Biochemist: The target is multidrug-efflux transporter 1 regulator, possibly just one domain of it: MENKKLFQIGDVAKMFHISVGSLRRYEQAGLLKPEYTDPETGYRYYSARQFEVLNTIRYLRVLDMPLGQIGEFLGNRDIDVIEAKLLNQKKLIEKKRRELETIECKI

The starting binder is a nanobody, numbered sequentially rather than by an antibody scheme: QLQLVESGGGLVQAGGSMRLSCAASGSIFFYQFGWHRQAPGKQRELVAAIAGDVTYDDDSVKGRFTISRDNTKNTVYLQMNSLKVEDTAVYYCARTAYVGGEFHDYWGQGTQVTVSS

Predicted structure:
């Protein structure tokens, strides 16, 4: 069995540059359940293996994908579909970068 | 099929440095990678992990080991500095994927790191 190192919800939020509120919203939506919740305090902990799922949610949220659609992807994970969506986001970012460069030249 | 090939291990003096490489047969960008180690008689333990631009390093190696990646070479690295005899182990590269509601680990064959005093 792998090492079960656990991270508090606040530390995970800082690591992924997302809010604690977002992490709780992902749990409420069924996207990601904490690896462990302390029965005495209710405090949430995540494991390192969950970083893949958190990173995927973070990238799909940048694409403005609704949480319901993200849940569908996570439930039917298809790596090729995820890669295609992230490649599309890369194209949108490149287009925006070119637009910003044009604005910089005019000022 | 995904293949992970570790390299860069060997013998090194305590206090020295070494870089391990994990070459993947496919894209590494969208996945979590980790370096694990197993010393004789001990359980395999996660040493460092990377997912996107987020990294983790275990307390036992904190400040000494750095995981990184080069997406153009499909390669994940572990830079190990200030090595101690206690770091002697077989080091494994692993990819973790969440597929069909379960976590799946793909393991390399491992590379031996031996730190002598």

How does it sit?

Structural biologist: All the structures and binding effects here are computed predictions, not laboratory measurements. The nanobody covers a mostly helical surface. Its CDR1 aromatics rest on target Y59, I79 and L86. CDR2 lies across target F7, M15, F16 and F51 and pairs with R58, while CDR3 reaches target R49, Q50, V53 and R77.

Biochemist: Do Y to F at position 98 and F to L at position 103 make it a weaker binder?

Structural biologist: No, predicted binding is about unchanged. In CDR3, F98 keeps the contact with target V53 and the backbone hydrogen bond to R77, and adds L74. The smaller binder L103 holds target R49 but loses Q50. The starting design remains the incumbent, our best so far.

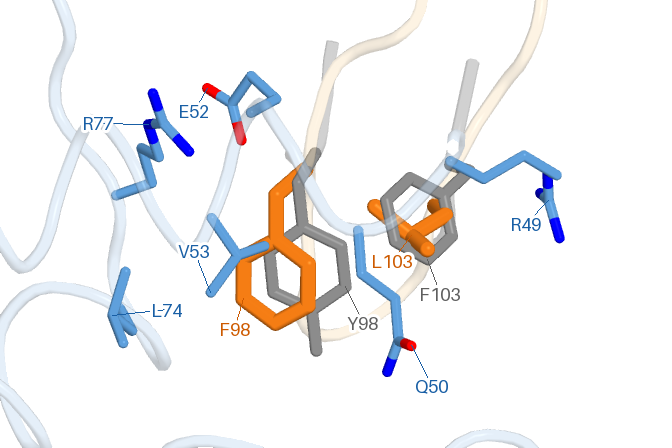
Y to F at position 98 and F to L at position 103 near target R49 and V53, with old side chains gray, new ones orange and target residues blue. In every panel, a dashed line is a polar contact in that particular model; the text goes by what most predictions agree on, which may be fewer bonds.

Biochemist: Are T to H at position 96 and Y to N at position 98 bad news for binding?

Structural biologist: No, the prediction is neutral, so neither is kept. Binder H96 only grazes target E52, much as threonine does. Binder N98 still meets target V53, its backbone bonding to E52 instead of R77, and binder G100 gains a backbone bond to target L74. These exchanges may balance out.

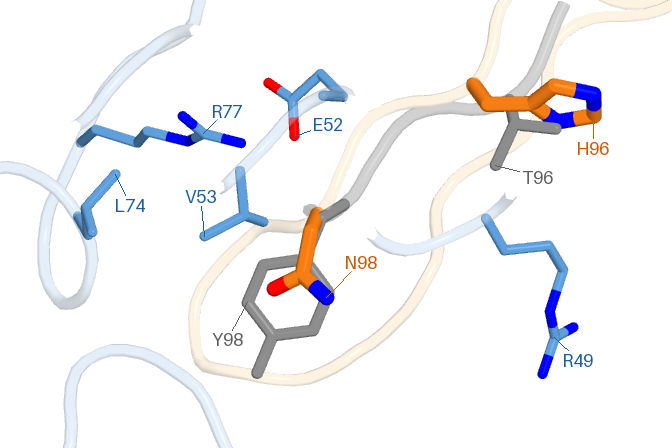
T to H at position 96 and Y to N at position 98, near target E52, V53 and L74.

Biochemist: Is T to Y at position 96 an upgrade over the incumbent?

Structural biologist: No, it's a predicted downgrade. The CDR3 threonine brushes target R49 and E52, and with tyrosine the binder has no reliable placement. Since histidine is tolerated in the previous design, the longer ring may exceed the available room.

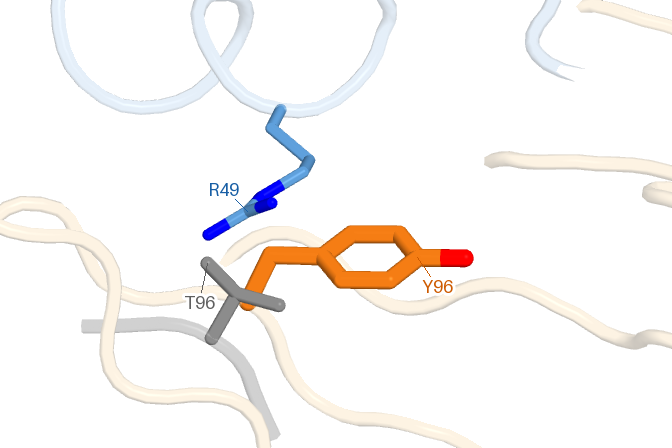
T to Y at position 96, beside target R49.

Biochemist: Can the design with G to A at position 100 out-bind the incumbent?

Structural biologist: No, it's expected to tie. Neither residue makes a lasting target contact from this CDR3 position. Binder F30 picks up target T56, without evident benefit.

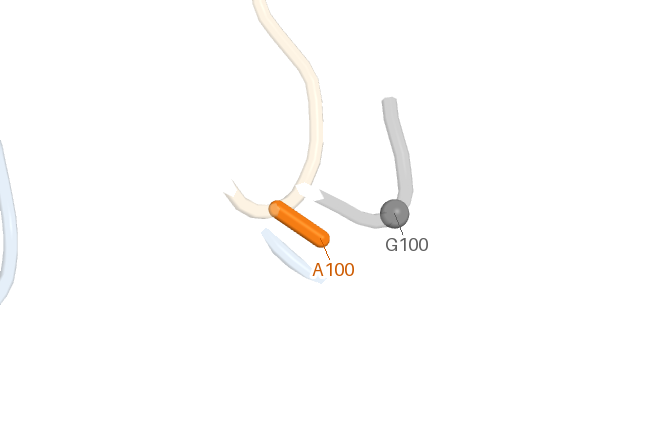
G to A at position 100, with the old binder laid onto the new pose.

Biochemist: Does F to L at position 29 weaken the binder?

Structural biologist: No, modelled binding stays about level. The CDR1 ring rests on target Y59, and leucine gives up that contact, which suggests it contributes little in this design.

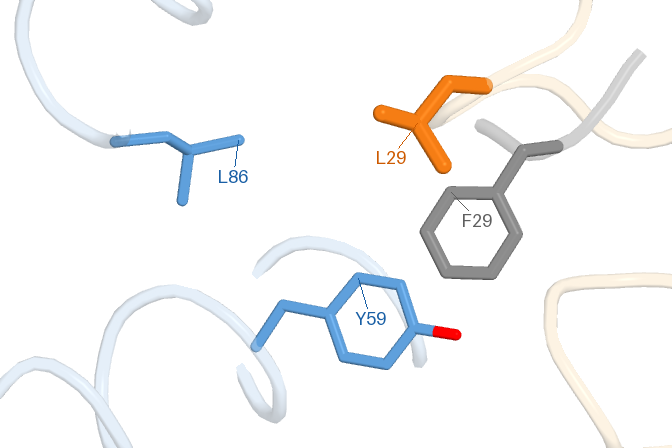
F to L at position 29, near target Y59 and L86.

Biochemist: Frankly, is Y to H at position 98 bad news?

Structural biologist: No, it's neutral news in the prediction. Histidine still lies against target V53, and its backbone bonds to E52 as well as R77. Backbone bonds need no particular side chain, which may explain the tolerance.

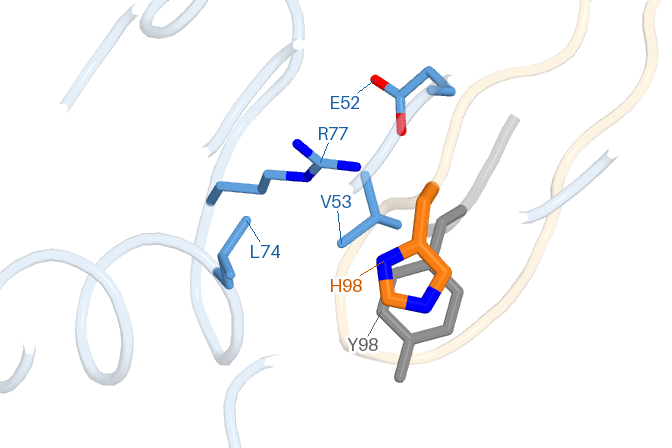
Y to H at position 98, near target E52, V53 and R77.

Biochemist: Are G to Y at position 52 and F to W at position 103 an upgrade?

Structural biologist: No, a computed downgrade. G52 in CDR2 skims target N55 and Y59, while binder F103 leans on target R49 and Q50. With both enlarged, the binding pose becomes uncertain. Crowding is plausible, but neither replacement can be blamed alone.

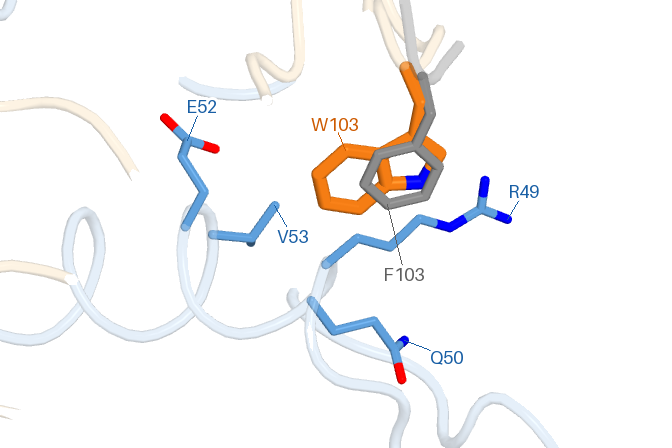
F to W at position 103, near target R49, Q50 and V53.

Biochemist: Can V to G at position 99 beat the incumbent?

Structural biologist: Yes, it's predicted to bind better, and becomes the new incumbent. Valine lightly touches target R77 and I79, and glycine's own contacts are also faint. Its CDR3 neighbours make the gains: Y98 adds a backbone bond to target E52 and packing against L74, and binder G100 bonds backbone to backbone with target N76. Glycine's flexibility probably lets the loop settle closer.

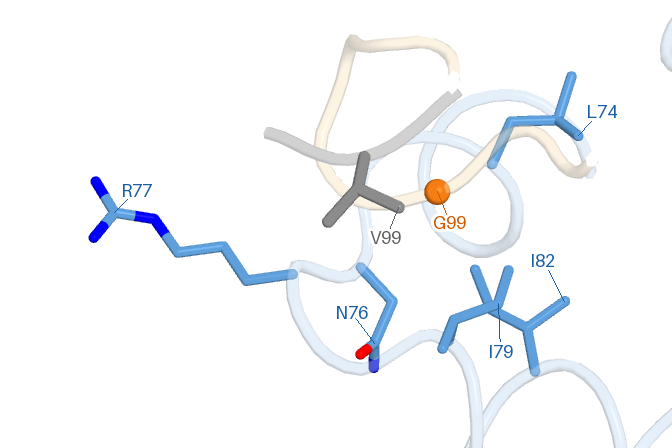
V to G at position 99, among target L74, N76, R77 and I79.

Biochemist: Does Y to R at position 31 make that design a weaker binder?

Structural biologist: No, computed binding is much the same, so tyrosine stays. In CDR1, it packs against and hydrogen bonds to target E83, whereas arginine forms salt bridges with D80 and E83. Binder R95 also pairs with target E52, but binder Y98 and F103 lose contacts, perhaps cancelling the gains.

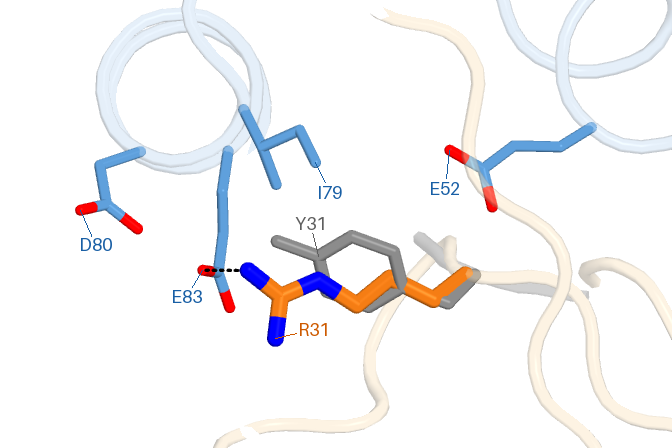
Y to R at position 31, near target D80 and E83.

Biochemist: Is F to R at position 103 bad news for binding?

Structural biologist: Yes, predicted binding suffers. The incumbent's ring covers target R49, Q50 and V53, and the arginine design finds no dependable pose. A positive charge beside target R49 is probably a poor substitute for nonpolar packing.

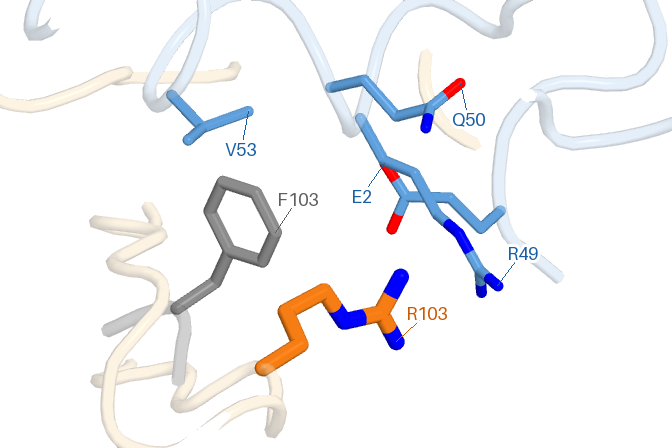
F to R at position 103, near target R49, Q50 and V53.

Biochemist: Is A to T at position 51 an upgrade?

Structural biologist: Yes, a large predicted upgrade, and it is carried forward. In CDR2, alanine contacts target F51, while threonine reaches both F51 and N55. The small branched side chain seems to fill spare space, although binder Q32 loses its packing on target R49 and its bond to the E52 backbone.

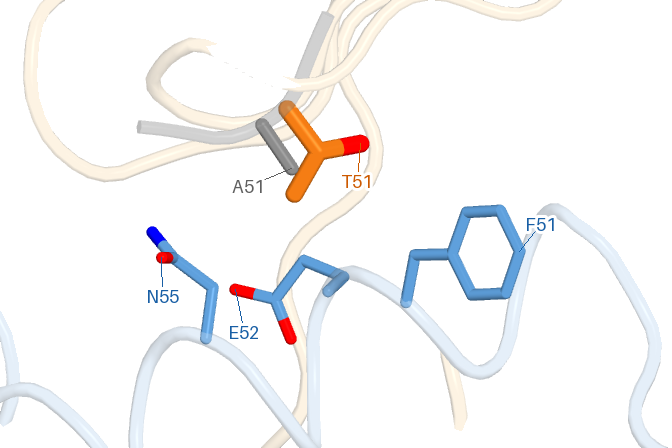
A to T at position 51, beside target F51 and N55.

Biochemist: Can Y to I at position 56 with D to Y at position 57 out-bind this incumbent?

Structural biologist: No, the prediction is a tie, so the pair is set aside. In CDR2, isoleucine keeps target F7 and A48 and trades K5 for the nonpolar M15 and F51. Binder Y57 makes a backbone bond to target K5, where aspartate has no stable contact. The new contacts bring no clear advantage.

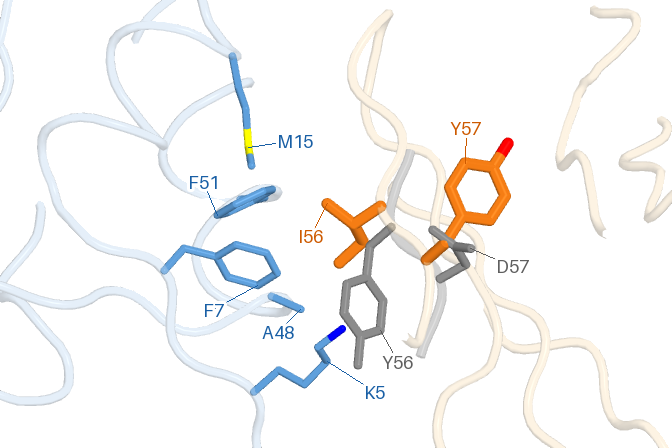
Y to I at position 56 and D to Y at position 57, near target K5, F7 and F51.

Biochemist: Do Q to L at position 32 and Y to I at position 56 weaken binding?

Structural biologist: No, they're predicted to strengthen it, and both join the incumbent. L32 in CDR1 stays against target E52 but cannot make glutamine's bond to the A48 backbone. Binder I56 exchanges target K5 for F51. Binder Y31 gains packing on target E52 and I79, and binder T51 hydrogen bonds to target N55, though binder D105 loses its salt bridge to target R49. Better nonpolar fit may be responsible, but the credit belongs to the pair.

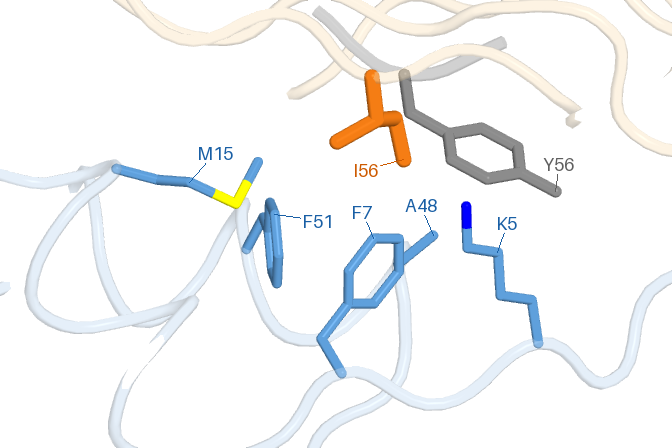
Y to I at position 56, near target F7, A48 and F51.

Biochemist: Is R to H at position 95 bad news?

Structural biologist: Yes, modelled binding suffers badly. This CDR3 arginine only brushes target I79, and histidine makes no persistent contact, so direct contacts don't explain it. Binder F29 and F30 both lose target K90 as CDR1 packing shifts, suggesting that arginine supports the arrangement of the loops.

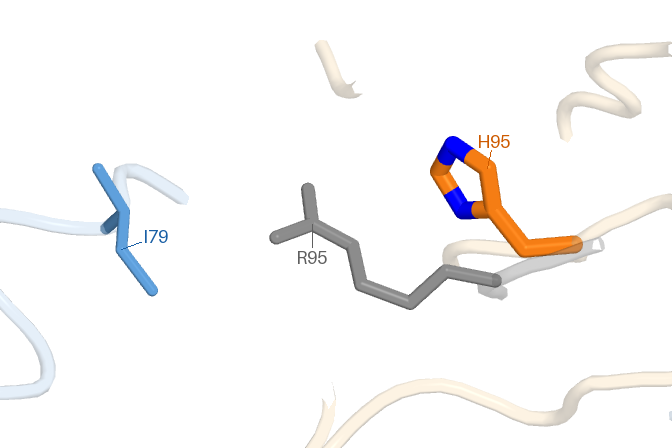
R to H at position 95, near target I79.

Biochemist: Is Y to K at position 98 an upgrade over the incumbent?

Structural biologist: No, it's a steep predicted downgrade. Lysine forms a salt bridge with target D80, but the packing on V53 and L74 and the backbone bond to E52 disappear. CDR1 loses contacts too. The charge may draw the loop away from a site that the other residues tried here all occupy.

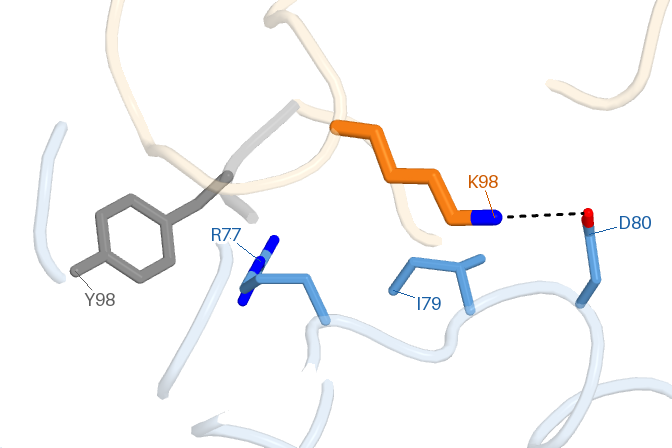
Y to K at position 98 near target R77, I79 and D80, with the old binder laid onto the new pose.

Biochemist: Can I to V at position 56 with D to P at position 57 bind more tightly?

Structural biologist: No, it's expected to fall short. Valine keeps target F7, A48 and F51, and proline meets target F7 and M15 where aspartate just grazes K5. However, binder V54 loses target F51. Either the shorter side chain or proline's rigid backbone could disturb CDR2.

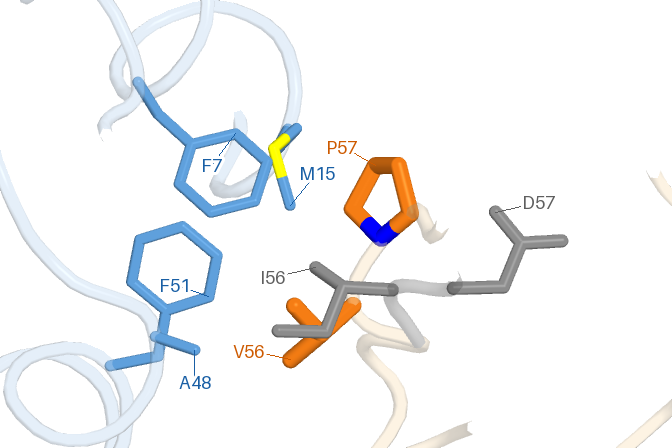
I to V at position 56 and D to P at position 57, near target F7, M15 and F51.

Biochemist: Does D to R at position 53 make the binder weaker?

Structural biologist: Yes, far weaker in the prediction. The CDR2 aspartate forms a salt bridge with target R58, and after the reversal no convincing pose emerges. An attraction has probably become a repulsion.

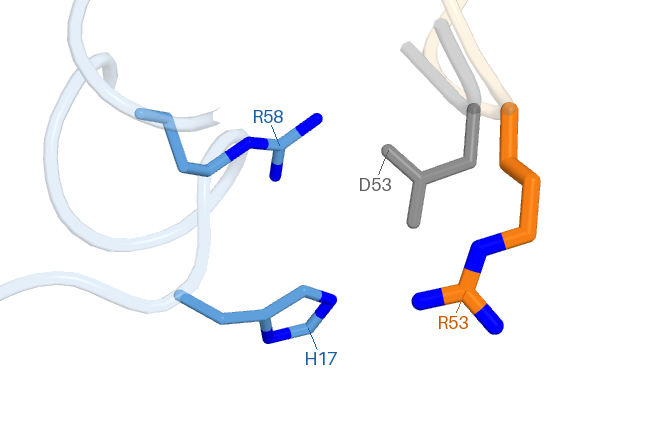
D to R at position 53 near target H17 and R58, with the variant laid onto the earlier pose.

Biochemist: Is L to S at position 32 bad news for binding?

Structural biologist: Yes, computed binding drops sharply. Serine still touches target E52, but binder Y31 loses target E52 and I79, and binder T51 loses its bond to target N55. Binder K62 also nears the like-charged target K5, although binder D105 regains target R49. The larger leucine may brace the surrounding interface.

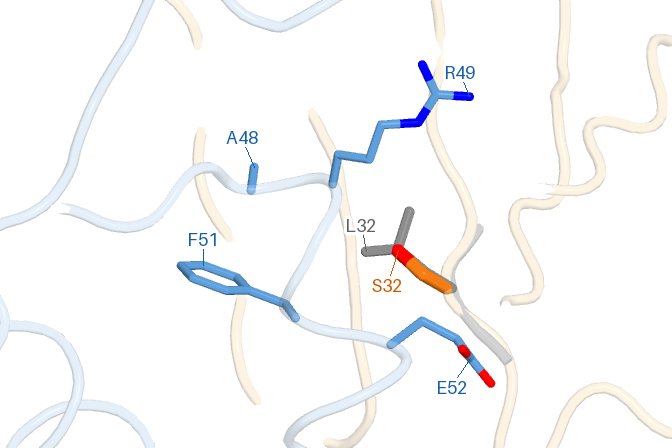
L to S at position 32, near target A48, R49 and E52.

Biochemist: Which design comes out best overall?

Structural biologist: It combines Q to L at position 32, A to T at position 51, Y to I at position 56 and V to G at position 99. Its interface is confidently modelled, and it is predicted to bind far better than the start: QLQLVESGGGLVQAGGSMRLSCAASGSIFFYLFGWHRQAPGKQRELVAAITGDVTIDDDSVKGRFTISRDNTKNTVYLQMNSLKVEDTAVYYCARTAYGGGEFHDYWGQGTQVTVSS

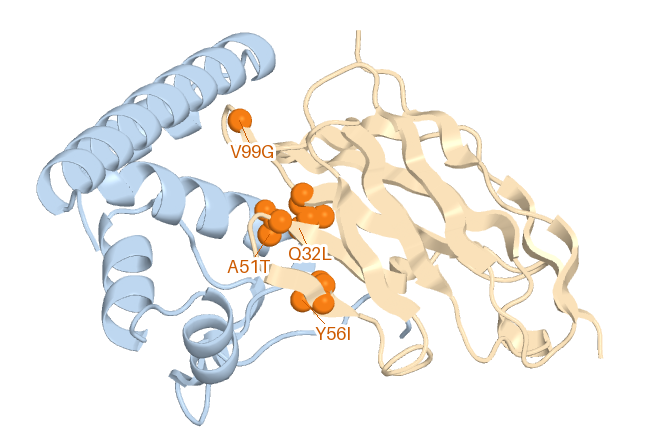
The final complex, with the target pale blue, the binder pale orange and side chains that differ from the start as orange spheres.

Biochemist: So what does this target want from a binder?

Structural biologist: The predictions favor nonpolar packing held by well-placed polar contacts. In CDR2, that means small, branched T51 against target F51 and N55, acidic D53 opposite target R58, and aliphatic V54 and I56 on the patch around target F7, M15 and F51. In CDR1, aromatics cover target Y59, I79 and L86, with binder L32 beside target E52. In CDR3, they favor keeping R95, an uncharged residue at 98 against target V53, glycine at 99 and a hydrophobic residue at 103.

They disfavor positive charge at binder positions 53, 98 and 103, serine at 32, histidine at 95 and tyrosine at 96. Extra bulk at 52 and 103, and valine at 56 with proline at 57, are disfavored as pairs. A new salt bridge is no promise of better predicted binding when existing packing is lost with it.